Researcher: The target is a DinB-like domain-containing protein from Acidobacteriota: MERRSVEEVYERNELIRGRLNEVLGSLNEAQLNNLPEGEKWTIANVVEHVAVVESNMIRICAKLLGKAEAEGKMGHGSIANSASFKEKAAEVATLKLEAPEFVQPTCKKTIDESLEKMNENRSMLLKLKSQFEKFDSTGHCFPHPFFGDLSAAEWLTLIGGHKARHIKQIEKLAEKR

The starting design is a 74-residue minibinder: MEFDIEELRRLMNDKDMTLEEWREMFRMLMRELREMKKNMKTPEDREWYLAFREFAMEFFMKMEERFLEEDDDE

Predicted complex (target, then binder):
Amino acid sequence: MERRSVEEVYERNELIRGRLNEVLGSLNEAQLNNLPEGEKWTIANVVEHVAVVESNMIRICAKLLGKAEAEGKMGHGSIANSASFKEKAAEVATLKLEAPEFVQPTCKKTIDESLEKMNENRSMLLKLKSQFEKFDSTGHCFPHPFFGDLSAAEWLTLIGGHKARHIKQIEKLAEKR
Amino acid sequence: MEFDIEELRRLMNDKDMTLEEWREMFRMLMRELREMKKNMKTPEDREWYLAFREFAMEFFMKMEERFLEEDDDE
Repeated sequence: MERRSVEEVYERNELIRGRLNEVLGSLNEAQLNNLPEGEKWTIANVVEHVAVVESNMIRICAKLLGKAEAEGKMGHGSIANSASFKEKAAEVATLKLEAPEFVQPTCKKTIDESLEKMNENRSMLLKLKSQFEKFDSTGHCFPHPFFGDLSAAEWLTLIGGHKARHIKQIEKLAEKR
Repeated sequence: MEFDIEELRRLMNDKDMTLEEWREMFRMLMRELREMKKNMKTPEDREWYLAFREFAMEFFMKMEERFLEEDDDE
């Protein structure tokens, strides 16, 4: 079981959020809405996907922490990730193992609408920080299609990892015509 | 193993299914999906795999929606 402080994980997620904003800020409308040959998603579609998935992951975290709170299960201000989760996440991050994407974008959202949703997501996630500090984030789980049962701690970690993976995708799409 | 997607779809719409039953069924679906991918040999296997995967995606989305709506009971 690998442990990090709640503060460390939140700082990492903010760093990744900043990187996404920097990459998107360097792109014009034509680049954001271009659909390269052989691709299924424009950059705008990828950002919509990230916003929706992030919102759902945050809500899952809130629900699992709420169950721990209701049971009086206290935490220690740490985020503990299982060895199995870390191994699979590392393989996906290095593109050694591809995770299927179960959530499809509508392809009907503008980049600005998706960025607004991400701002709302950030506010919701920040509200959860005190609950991650106070309550057990390992005892309750909800299944992920690829990773299996994940705790709130693992879902929180995945928010950053999923976004980071899509930043790489966005960079690749920006290089294509 | 043979699955009747129409029968599974009826179960997915069953209002009496508990969240624990949803989770158990989803775990079974994902296990089967992994086995289908490992054992895929023919174009017919691929068609079945893709159809089953589409159903599993739909099942996951409904399970997630049910899980998140449980907050009403706090």

How does it sit?

Modeller: Its second and third helices lie across the target's Phe102, Phe142, Pro143 and Pro145, and the third continues along a target helix bearing Asn56, Ile60 and Lys63. These structures and binding effects are all computed, and none is measured.

Researcher: The first candidate changes the binder with Glu20→Lys and Glu64→Met. Glu20 has no lasting contact; Glu64 hydrogen-bonds to target Asn56 and lies against Ile60 and Phe142. What happens?

Modeller: Predicted affinity increases, making this the parent that subsequent mutations build on. Met64 keeps those neighbours without the hydrogen bond, while Lys20 makes no lasting contact. Methionine probably suits this greasy spot better than a carboxylate, though neither mutation is isolated.

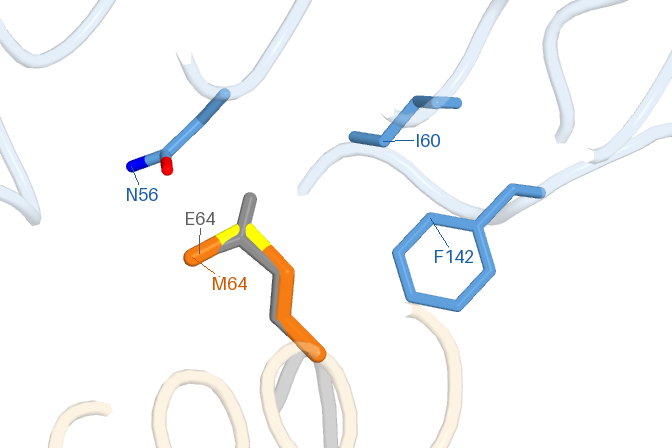
Glu64→Met beside target Asn56, Ile60 and Phe142, with the old side chain gray, the new orange and target residues blue. The close-ups each come from a single predicted structure, whose polar contacts are dashed; only those that persist from model to model count as bonds in the text.

Researcher: What about Met57→Val, Met63→Val, Asp71→Gln and Asp73→Trp? Met57 touches target Phe102, Met63 touches Phe142 and Pro143, Asp71 pairs with Lys63, and Asp73 is free.

Modeller: Predicted binding is sharply reduced. Val57 retains target Phe102, but Val63 loses Pro143, Gln71 forfeits the salt bridge, and Trp73 only grazes Lys67. Shorter reach and lost charge pairing may both matter.

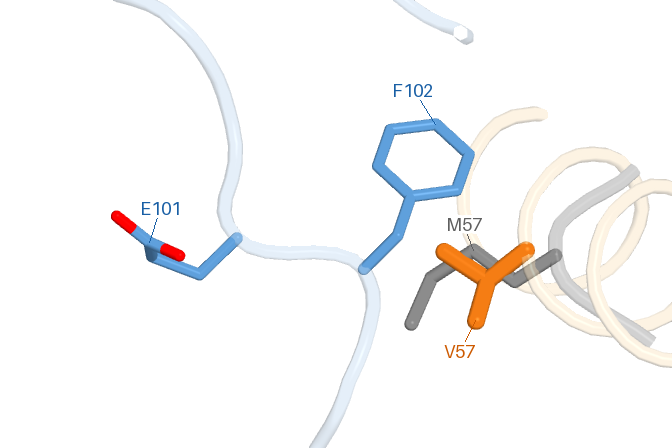
Met57→Val near target Glu101 and Phe102.

Researcher: And Arg23→Tyr, Phe67→Ser, Glu70→Ile and Asp71→Asn? Arg23 hydrogen-bonds to the target's Cys141 backbone, Phe67 nestles among Ile60, Lys63, Leu64 and Phe142, Glu70 brushes Lys63, and Asp71 pairs with it.

Modeller: This greatly underperforms in silico. Ser67 loses target Ile60 and Leu64, probably leaving a hydrophobic hollow unfilled. Arg23's hydrogen bond and Asp71's salt bridge also disappear.

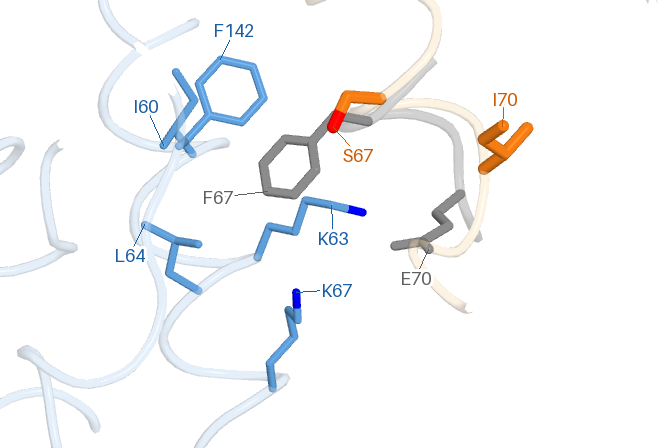
Phe67→Ser and Glu70→Ile near target Ile60, Lys63, Leu64 and Phe142.

Researcher: Consider Arg23→Trp, Met64→Ile, Phe67→Gln and Glu70→Asp. Met64 and Phe67 share target Ile60 and Phe142, Arg23 meets Cys141 and Pro143, and Glu70 skims Lys63.

Modeller: The modelled interaction gets much weaker, and no reliable arrangement emerges. Putting polar glutamine in a hydrophobic site is one possible cause.

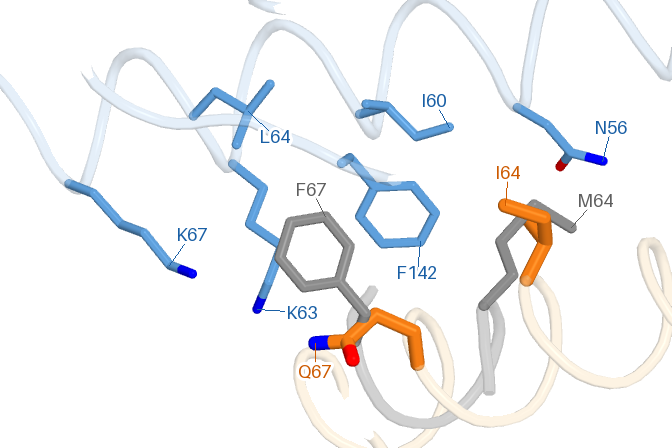
Phe67→Gln and Met64→Ile near target Asn56, Ile60 and Phe142.

Researcher: How do Met57→Ile and Phe67→Leu fare? Met57 rests on target Phe102, and Phe67 spans Ile60, Lys63, Leu64 and Phe142.

Modeller: Predicted affinity decreases steeply. Ile57 keeps its contact, but Leu67 misses target Leu64, and binder Leu68 slips off target Ile60. Shape seems to matter as well as hydrophobicity.

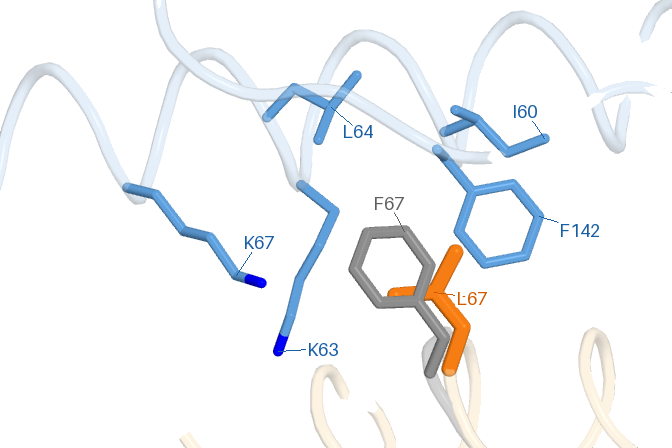
Phe67→Leu beside target Ile60, Lys63, Leu64 and Phe142.

Researcher: What of Phe60→Ala and Glu70→Phe? Phe60 touches target Phe102, Phe142 and Pro145; Glu70 just reaches Lys63.

Modeller: The pair is predicted to diminish binding greatly. Ala60 retains only target Pro145, and Phe70 hydrogen-bonds to Lys63 through its backbone. Removing the central ring likely leaves a cavity.

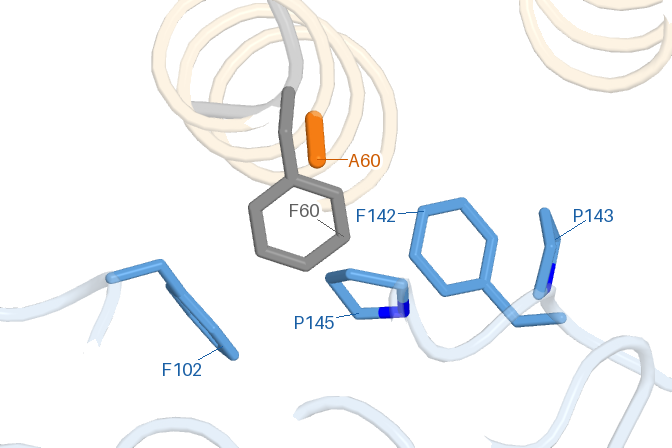
Phe60→Ala near target Phe102, Phe142 and Pro145.

Researcher: Take Phe26→Met, Ala56→Leu, Phe67→Tyr and Asp71→Asn. Phe26 covers target Pro143 and Pro145, Ala56 grazes Phe102, Phe67 fills its hollow, and Asp71 pairs with Lys63.

Modeller: That underperforms the parent in silico. Met26 loses target Pro143, Tyr67 loses Ile60 and Leu64, and the salt bridge goes. Tyrosine's hydroxyl may fit the hollow poorly.

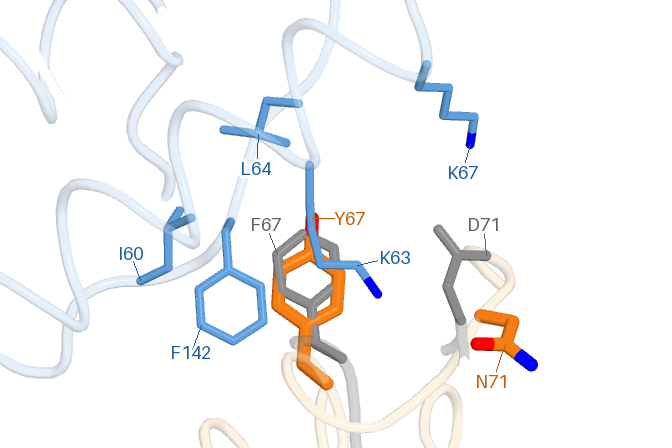
Phe67→Tyr and Asp71→Asn near target Ile60, Lys63 and Leu64.

Researcher: What about Arg23→Leu, Phe26→Tyr, Phe60→Trp and Met61→Tyr? Arg23 meets target Cys141 and Pro143, Phe26 covers Pro143 and Pro145, Phe60 touches Phe102, Phe142 and Pro145, and Met61 touches Val103.

Modeller: Predicted binding is improved, and this becomes the parent. Leu23 and Tyr26 lie against target Pro143, and Tyr61 against Val103. Trp60 keeps Phe142 and Pro145 and hydrogen-bonds to the Pro143 backbone. Its indole offers a donor that phenylalanine lacks, which may help, but the credit belongs to the whole set.

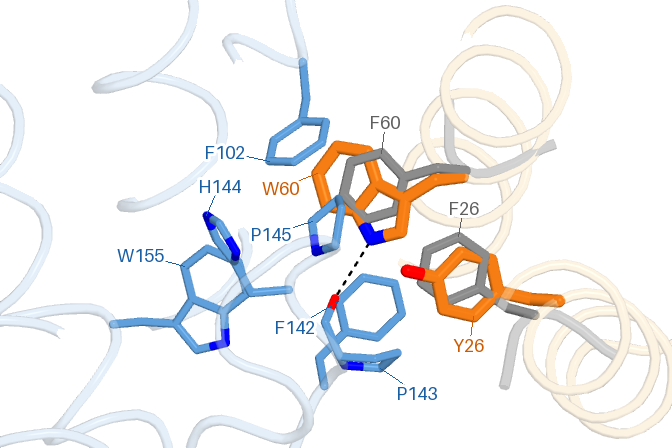
Phe60→Trp and Phe26→Tyr near target Phe142, Pro143 and Pro145.

Researcher: And Met57→Leu, Tyr61→Ala, Leu68→Asp and Asp73→Glu? Met57 touches target Phe102 and Pro145, Tyr61 touches Val103, Leu68 lies along Arg59 and Ile60, and Asp73 is free.

Modeller: The modelled interaction gets far weaker, leaving the binder's placement uncertain. Removing a ring and putting charge beside target Ile60 could both contribute.

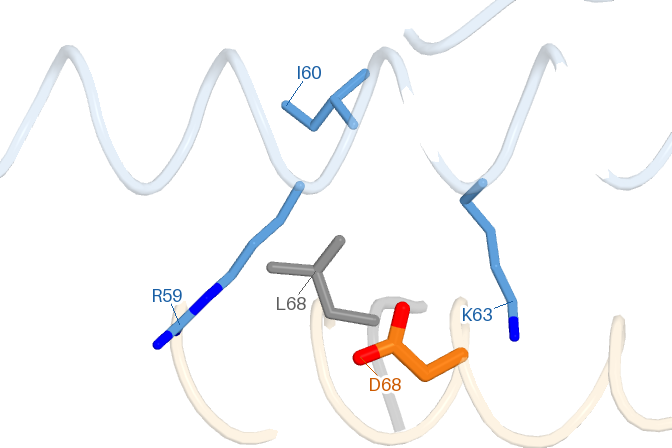
Leu68→Asp near target Arg59, Ile60 and Lys63.

Researcher: How about Arg27→Tyr and Glu54→Lys? Arg27 forms a salt bridge with target Asp149; Glu54 has no regular partner.

Modeller: Predicted binding is essentially unchanged, so the parent stays. Tyr27 hydrogen-bonds to target Asp149 and leans on Pro143, perhaps an even trade. Lys54 remains unengaged.

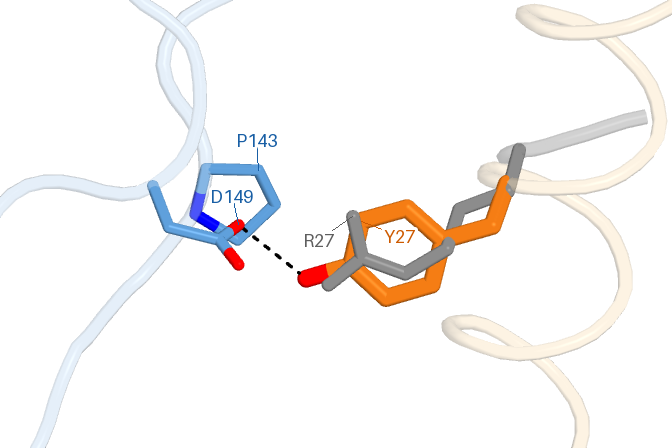
Arg27→Tyr beside target Pro143 and Asp149.

Researcher: Consider Leu23→Asp, Arg27→Phe, Met30→Ser and Tyr61→Phe. The old residues respectively touch target Pro143, pair with Asp149, graze Pro145 and touch Val103.

Modeller: Predicted affinity decreases markedly. Phe61 keeps target Val103 and adds Phe102, but the other mutated positions disengage. Loosening the second helix probably outweighs that addition.

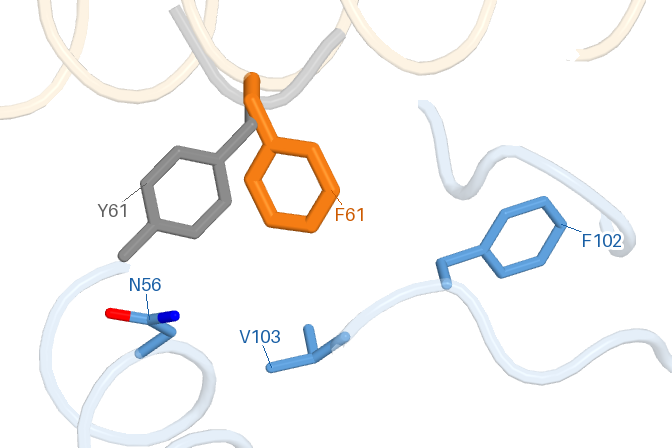
Tyr61→Phe near target Asn56, Phe102 and Val103.

Researcher: What of Arg27→Tyr with Glu70→Thr? Arg27 pairs with target Asp149, and Glu70's backbone hydrogen-bonds to Lys63.

Modeller: It matches the parent in silico and is not kept. Tyr27 again meets target Pro143 and Asp149. Thr70 preserves the backbone bond, which needs no particular side chain.

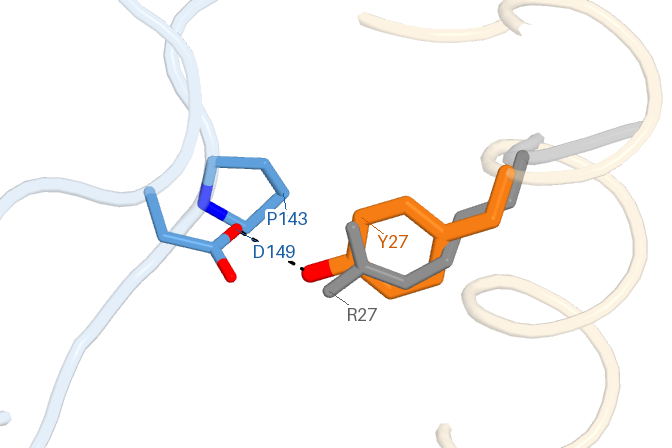
Arg27→Tyr next to target Pro143 and Asp149.

Researcher: And Glu47→Gln with Arg66→Lys? Neither old residue holds a target contact.

Modeller: Predicted affinity stays about level, and the parent stands. Neither replacement engages the target, which likely explains it.

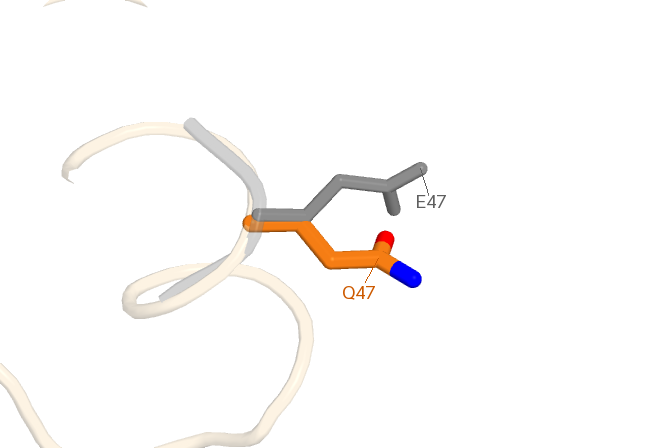
Glu47→Gln, with no target residue close enough to draw.

Researcher: Take Arg27→Lys, Phe67→Val, Glu69→Arg and Asp72→Ser. Arg27 pairs with target Asp149, Phe67's hollow now includes Lys67, and Glu69 and Asp72 brush Lys63.

Modeller: These are predicted to diminish binding severely. Val67 loses target Ile60, Leu64 and Lys67, and the other replacements make no lasting contact. Valine is probably too small.

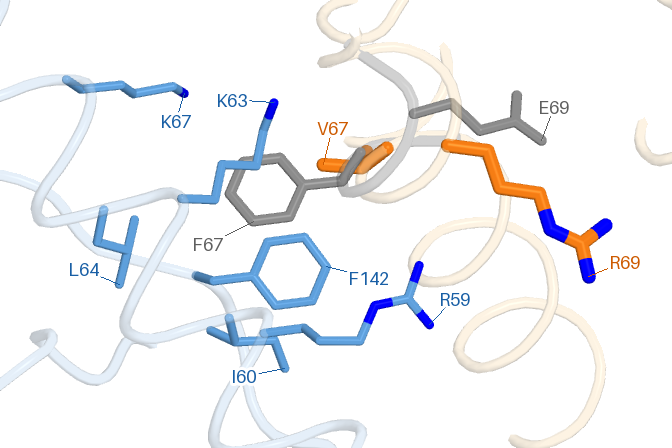
Phe67→Val and Glu69→Arg near target Ile60, Lys63 and Leu64.

Researcher: What about Tyr26→Glu, Phe67→Ala, Glu69→Tyr and Asp72→Gln? Tyr26 covers target Pro143, Phe67 occupies the hollow, and both acids skim Lys63.

Modeller: Predicted binding is greatly reduced. Tyr69 gains hydrogen bonds to target Asn56 and Arg59, but Ala67 and Met64 both lose Ile60. The polar gains apparently cannot replace that packing.

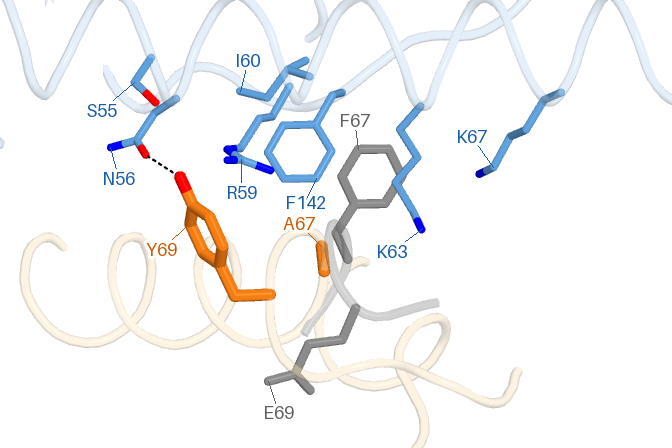
Phe67→Ala and Glu69→Tyr near target Asn56, Arg59 and Ile60.

Researcher: How do Arg27→Gln, Arg53→Lys, Met57→Gln and Glu70→Arg fare? Arg27 pairs with target Asp149, Arg53 grazes Pro100, Met57 touches Phe102 and Pro145, and Glu70's backbone bonds to Lys63.

Modeller: The modelled interaction holds roughly steady, so the parent remains. Gln27 lets go of target Asp149, and Gln57 keeps only Phe102. Those lost contacts seem dispensable, though a new salt bridge from binder Asp72 to target Lys67 may compensate.

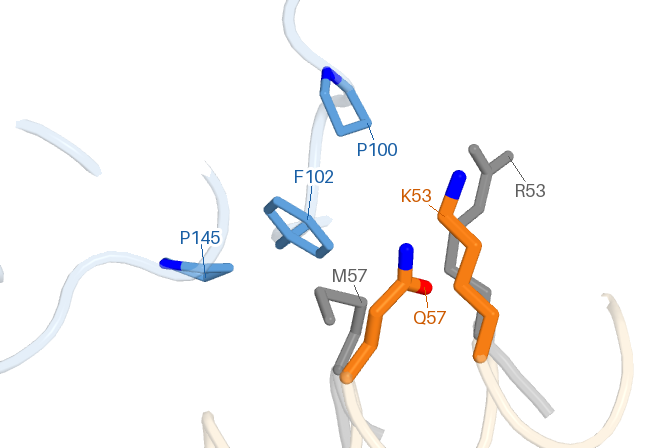
Met57→Gln and Arg53→Lys near target Pro100, Phe102 and Pro145.

Researcher: And Arg27→Lys, Tyr61→His, Met64→Leu and Leu68→Pro? The old residues respectively meet target Asp149, Val103, the Asn56–Ile60–Phe142 patch, and Arg59 with Ile60.

Modeller: This underperforms badly in silico, without a trustworthy bound structure. Proline may disrupt the third helix, though any of the mutations could contribute.

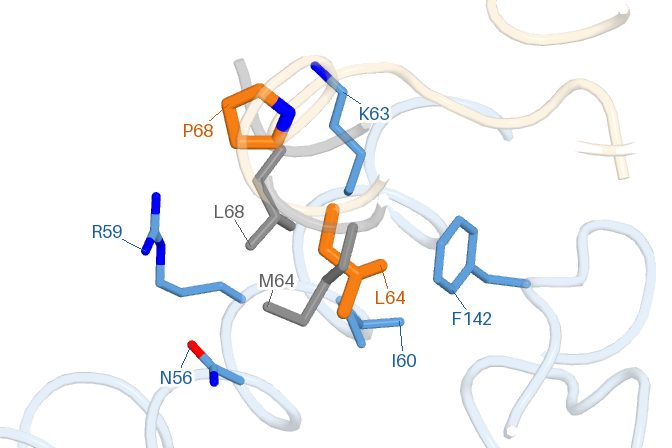
Met64→Leu and Leu68→Pro laid onto the parent's pose, near target Asn56, Arg59 and Ile60.

Researcher: What of Tyr26→Asn, Trp60→Phe, Met63→Trp and Met64→Tyr? Tyr26 covers target Pro143, Trp60 bonds to its backbone, and Trp60 and both methionines surround Phe142.

Modeller: Predicted affinity decreases drastically, and no dependable pose forms. Bulky rings replacing the flexible methionines may crowd target Phe142.

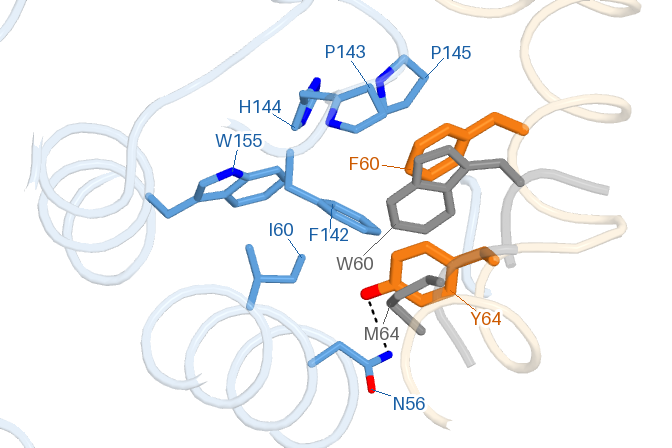
Trp60→Phe and Met64→Tyr near target Ile60, Phe142 and Pro143.

Researcher: Which design is best overall?

Modeller: The one carrying Glu20→Lys, Arg23→Leu, Phe26→Tyr, Phe60→Trp, Met61→Tyr and Glu64→Met. It far outperforms the start in silico, with a confidently modelled interface: MEFDIEELRRLMNDKDMTLKEWLEMYRMLMRELREMKKNMKTPEDREWYLAFREFAMEFWYKMMERFLEEDDDE

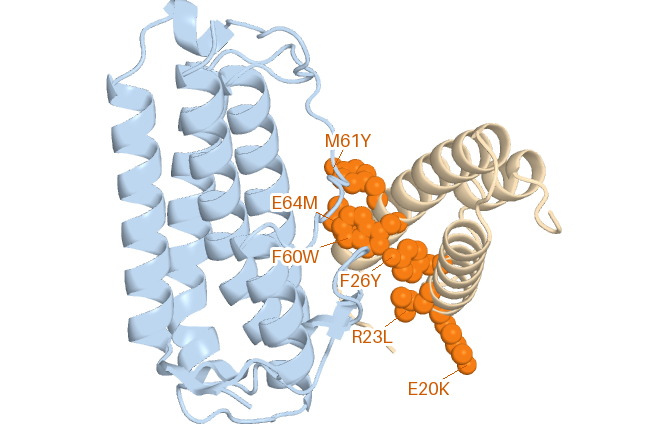
The final complex, with target pale blue, binder pale orange and side chains differing from the start as orange spheres.

Researcher: What does this target want from a binder?

Modeller: The predictions favor a well-fitted hydrophobic face on the third helix: Trp60 against target Phe142 and Pro145, hydrogen-bonded to the Pro143 backbone; flexible Met63 and Met64 around Phe142; and Phe67 and Leu68 over Ile60. Binder Tyr61 covers target Val103, while binder Leu23 and Tyr26 cover target Pro143. Binder positions 27, 57 and 70 tolerate some substitutions.

Every candidate replacing binder Phe67 has weaker predicted binding, although always alongside other mutations. With that same caveat, the predictions argue against shrinking the central rings, crowding the methionines, or putting acids or proline into the hydrophobic face.